The target is a hydrogenase maturation protease from Clostridia, possibly a single domain of it.

Target sequence: MNKKVIAIGNRFMQDDGIALVVGKRIRELMVEKGVDVIISEADMNSCIEDIQPGDEVYVMDSTYYGILPGSITFSSLKSKKDKKYIASSMNGFKLMNTLMLYKKRLKVFFIGIEIASIEMKEGISKTLASKMDDICNHIIKLIL

Starting minibinder: METRIERQFRKLLDVMREFLEELRENGGEELIEKFKKADYSDPEEVMELLEELFDIKEEEGLDEEKFMAFEPLVKAGGAAERVKREVLEEF

All structures and binding outcomes here are in silico predictions from a model, not measurements.

## Design 1: position 12

With L12->H in the binder's first helix, computed binding goes up. L12 packs against the target's M13, I118 and M120. Histidine keeps M120, adds E119 and hydrogen-bonds to the backbone of I118, so a polar ring seems to suit this loop.

The pose also shifts. Binder I5 and Q8 lose some contacts, while binder R4 reaches the target's I67 backbone, P69 and E114, which may contribute to the gain. This design becomes the current lead.

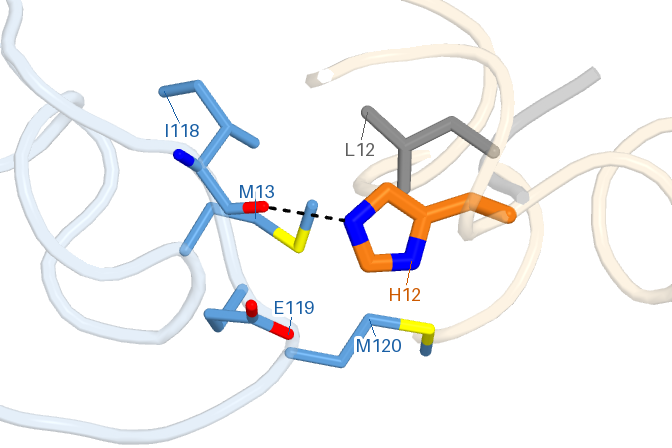
L12->H beside target M13, I118, E119 and M120, with the old side chain gray, the new one orange and target residues blue. In every panel, a dashed line is a polar contact in that particular model; a bond that most other predictions lack is treated as absent in the text.

## Design 2: position 47

M47->Q, in the binder's third helix, leaves computed binding about level. Both side chains rest on the target's F93, so a polar residue of similar length can apparently stand in for methionine. The current lead keeps M47.

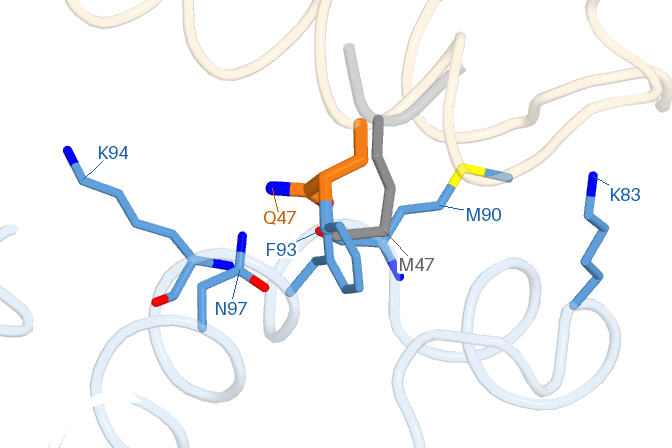
M47->Q with target M90, F93, K94 and N97.

## Design 3: position 43

Computed binding holds steady after P43->S in the third helix. Proline packs on the target's K84, whereas serine hydrogen-bonds to the backbone of K80, K81 and D82 and touches K83 and I86. The new bonds may only repay the cost of displacing water from this charged stretch. P43 stays.

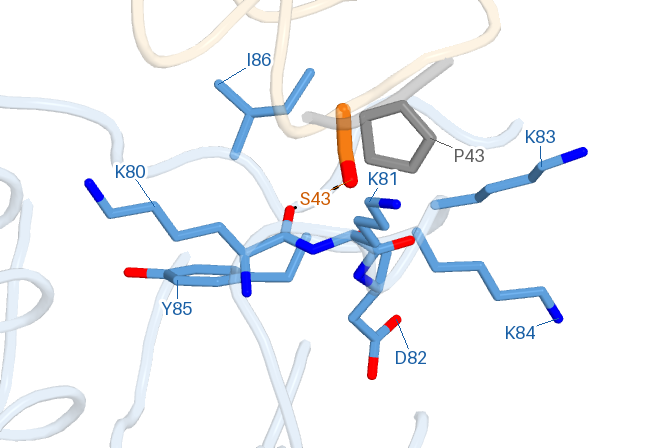
P43->S beside target residues K80 through I86.

## Design 4: position 68

M68->Y, in the binder's fourth helix, sends computed binding sharply down. Methionine lies against the target's N10 and F12, but the tyrosine design cannot be placed reliably. Its bulk or its hydroxyl may be hard to accommodate, and the change is dropped.

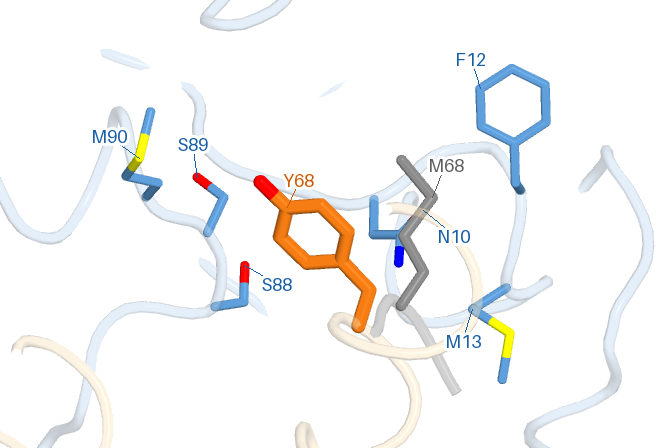
M68->Y overlaid on the earlier pose, near target N10, F12 and M13.

## Design 5: positions 51 and 75

When E51->D and K75->Q are combined, computed binding goes down steeply, and the model finds no convincing complex. In the current lead, binder E51 packs on the target's F93, while binder K75 forms salt bridges with D16 and D61 and hydrogen-bonds to S62. Neutral glutamine cannot make those salt bridges, which makes it the likelier cause, though the pairing leaves this unproven. Neither change is kept.

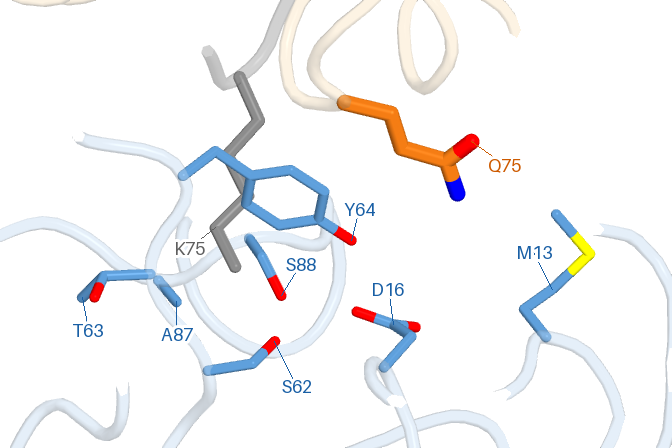
K75->Q with target D16, S62, Y64 and S88.

## Design 6: position 44

E44->R in the third helix brings a large drop in computed binding. The glutamate only grazes the target's K80, and the arginine design has no dependable pose, so contacts explain little. Reversing the charge beside a lysine-rich stretch of the target may cause repulsion. E44 remains.

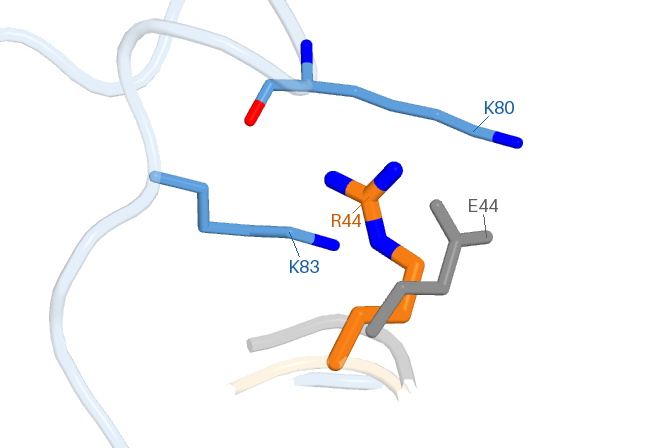
E44->R overlaid on the earlier pose, near target K80 and K83.

## Design 7: positions 43 and 58

Computed binding falls far with P43->Q and E58->R, both in the third helix. Binder P43 leans on the target's K84, and binder E58 has no consistent partner. With no trustworthy pose for the new design, the loss cannot be traced to either change, and both are discarded.

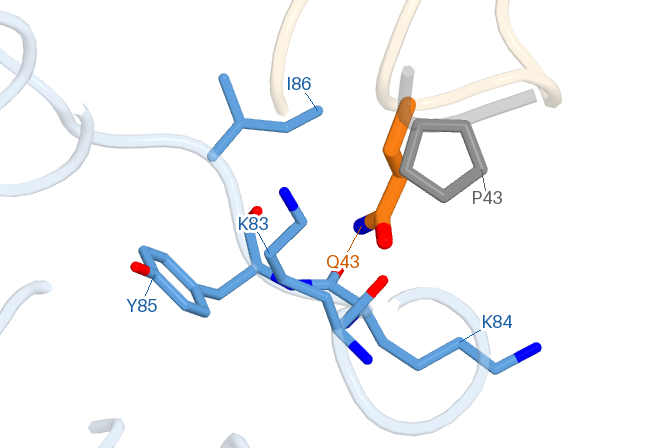
P43->Q overlaid on the earlier pose, near target K83, K84, Y85 and I86.

## Design 8: positions 4 and 68

R4->N together with M68->G takes computed binding down heavily, leaving the pose uncertain. Binder R4 hydrogen-bonds to the target backbone at I67, I115 and A116 and pairs with E114, a network that short, neutral asparagine is unlikely to reproduce. Glycine removes the side chain that rests on target N10 and F12, and it may loosen the helix. Either could explain the loss, and the current lead stands.

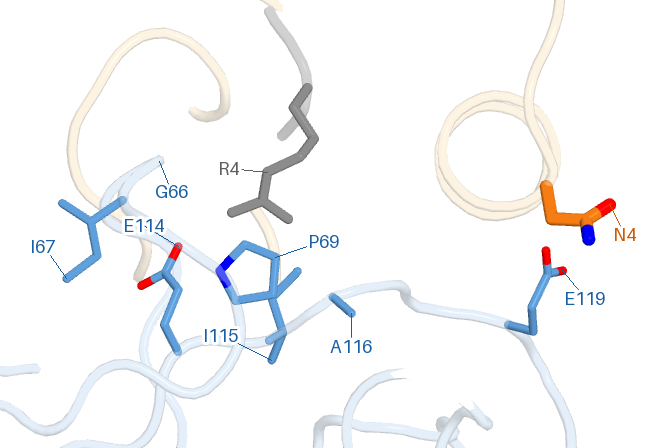
R4->N overlaid on the earlier pose, near target I67, P69, E114, I115 and A116.

## Design 9: positions 71 and 75

The fourth helix takes E71->Y and K75->R, and computed binding goes up. Binder E71 only brushes the target's S89 and M90, whereas tyrosine lies on S88 and S89 and hydrogen-bonds to the A87 backbone.

Arginine keeps lysine's salt bridges to target D16 and D61 and its bonds to S62. Its broad guanidinium group offers more donors, and new hydrogen bonds appear to target Y64 and the backbone of I86 and A87. Either change or both may help, and both enter the current lead.

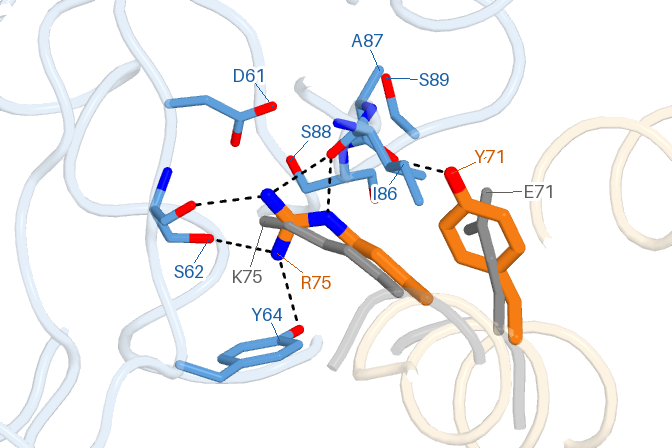
K75->R and E71->Y with target D61, S62, Y64, I86, A87 and S88.

## Design 10: positions 47 and 76

M47->V with A76->N lowers computed binding greatly. Binder M47 now spans the target's K84, I86 and F93, and binder A76 sits against Y64. Valine may be too short for the first site, or asparagine too large and polar for the second, but no reliable pose emerges to decide. Both are rejected.

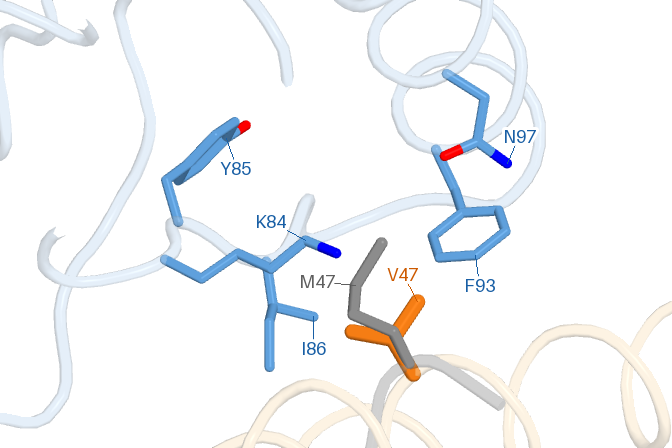
M47->V overlaid on the earlier pose, near target K84, I86 and F93.

## Design 11: position 68

After M68->F, computed binding is essentially unchanged. Methionine touches the target's F12, and phenylalanine covers both F12 and M13. Since a ring fits here, tyrosine's hydroxyl may have been the problem in design 4, although that design had a different parent. The current lead retains M68.

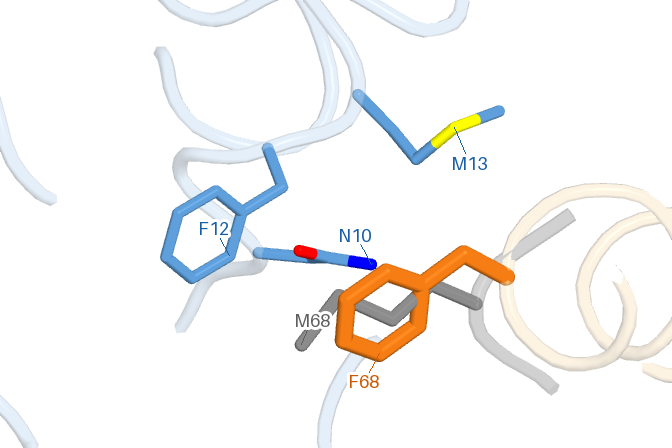
M68->F beside target N10, F12 and M13.

## Design 12: positions 51 and 54

Computed binding rises with E51->D and F54->V in the third helix. Aspartate keeps glutamate's contact with the target's F93 and adds a hydrogen bond to N97. Valine touches both M90 and K94 on the target, where phenylalanine touches only M90, and binder E58 now reaches M90 too.

The shorter side chains may let the two helices sit closer, though their separate effects are unknown. Both join the current lead. That D51 is accepted here also points to K75->Q as the trouble in design 5.

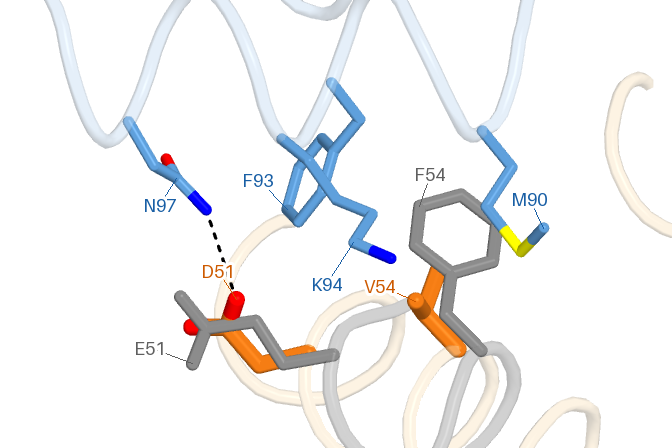
F54->V and E51->D with target M90, F93, K94 and N97.

## Design 13: position 5

A steep decline in computed binding follows I5->N in the first helix, and the model cannot settle on a pose. Isoleucine nestles among the target's Y64, G66 and I115. An amide probably serves this largely nonpolar patch poorly, so I5 stays.

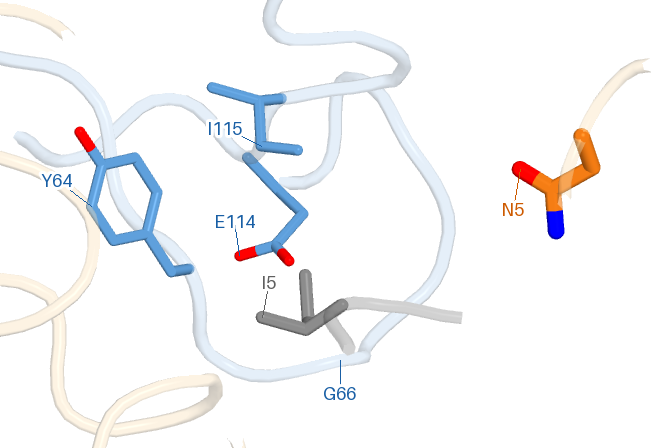
I5->N overlaid on the earlier pose, near target Y64, G66, E114 and I115.

## Design 14: positions 4 and 8

With R4->Q and Q8->I in the first helix, computed binding goes down a long way. Glutamine at position 4 merely skims the target's P69 and A116, losing arginine's backbone bonds and its salt bridge to E114. Isoleucine packs on target S117 and I118 but cannot hydrogen-bond to them as binder Q8 does. Packing alone seems a poor substitute for these polar contacts, and the pair is set aside.

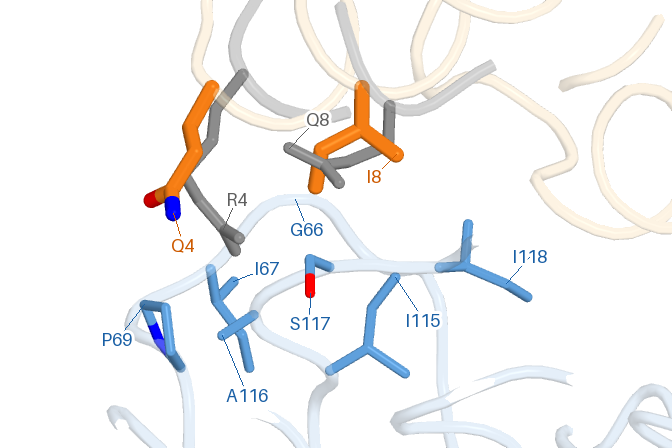
Q8->I and R4->Q with target I67, P69, A116, S117 and I118.

## Design 15: positions 58 and 68

E58->V and M68->Q drive computed binding far down, with no credible pose. Binder E58 now touches the target's M90 and forms a salt bridge with K94, which valine cannot do. Glutamine replaces a nonpolar residue that rests on target F12 and M13. Either could be costly, and neither is carried forward.

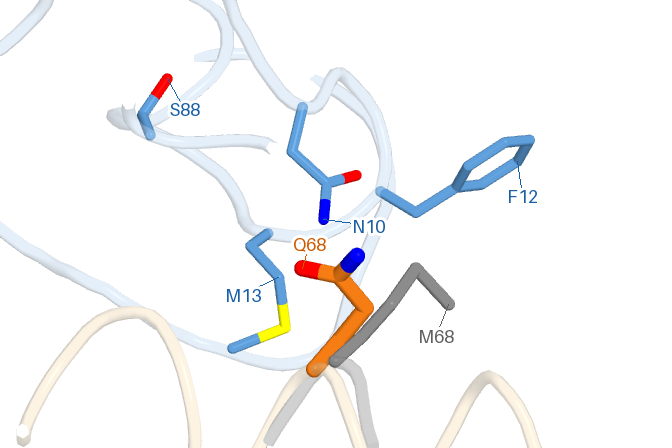
M68->Q overlaid on the earlier pose, near target N10, F12 and M13.

## Design 16: positions 71 and 75

Computed binding drops sharply on making Y71->I and R75->K. Isoleucine loses tyrosine's bond to the target's A87 backbone and hardly reaches S88 and S89. Lysine still pairs with target D16 and D61 but gives up the hydrogen bonds to Y64, I86 and A87. Together the changes suggest that holding this loop matters alongside the charge pairing. Y71 and R75 remain.

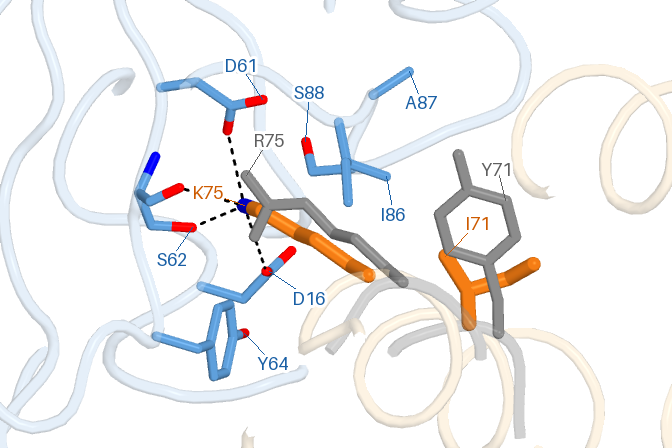
R75->K and Y71->I with target D16, D61, Y64, I86, A87 and S88.

## Design 17: positions 15 and 54

For V15->Y with V54->Y, computed binding goes down by a wide margin. Binder V15 packs on the target's M120, and binder V54 on M90 and K94, yet neither tyrosine holds a lasting contact. Binder H12 also loses M120, and binder K57 and E58 lose M90. The larger rings may disturb the fit at one or both sites, so the current lead is unchanged.

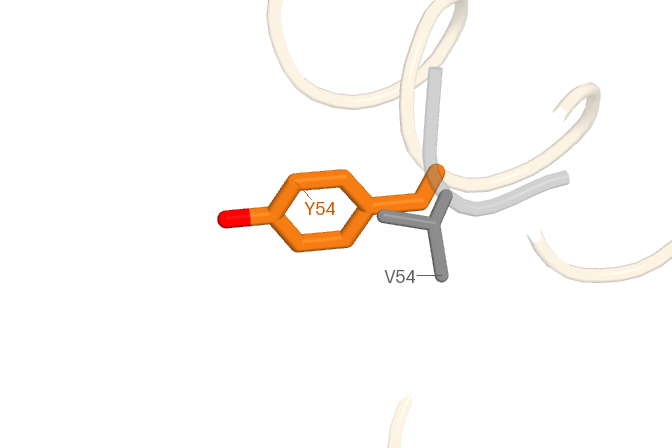
V54->Y with the old binder overlaid on the new pose, where no target residue is close enough to be drawn.

## The resulting binder

Design 12 is the best overall, carrying L12->H, E51->D, F54->V, E71->Y and K75->R. Its computed binding is far above that of the starting design, and its interface is predicted with confidence.

Final sequence: METRIERQFRKHLDVMREFLEELRENGGEELIEKFKKADYSDPEEVMELLDELVDIKEEEGLDEEKFMAFYPLVRAGGAAERVKREVLEEF

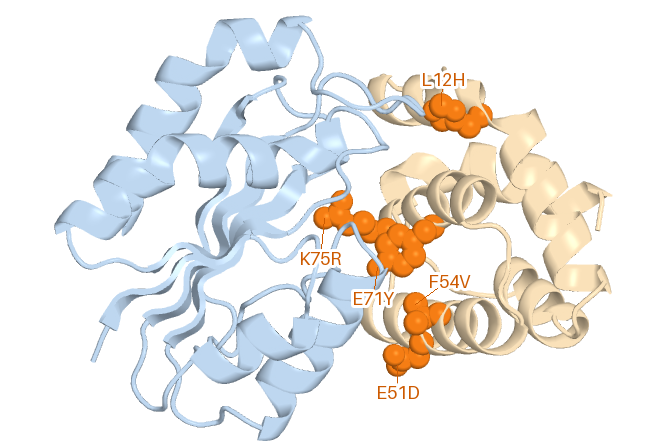
The final complex, with the target pale blue, the binder pale orange and the side chains that differ from the start as orange spheres.

## What the predictions favor

On the binder's first helix, the predictions favor R4 to reach the target's E114 and nearby backbone, and a hydrophobic residue at position 5 against Y64 and I115. Hydrogen-bonding side chains, Q8 and H12, suit the target's loop around I118.

On the fourth helix, they favor arginine at binder position 75, pairing with target D16 and D61, alongside a tyrosine at 71 that bonds to the A87 backbone. Binder position 68 accepts methionine or phenylalanine against target F12 and M13.

On the third helix, they favor compact D51 and V54 facing target M90, F93, K94 and N97, with acidic E44 and E58 near the target's lysines. Binder positions 43 and 47 tolerate serine and glutamine, respectively, without gain.

The clearest substitutions to avoid in the binder are asparagine at 5, arginine at 44 and tyrosine at 68. Evidence from paired changes also argues, less firmly, against removing the positive charge at 4 or 75 and against placing tyrosines at 15 and 54.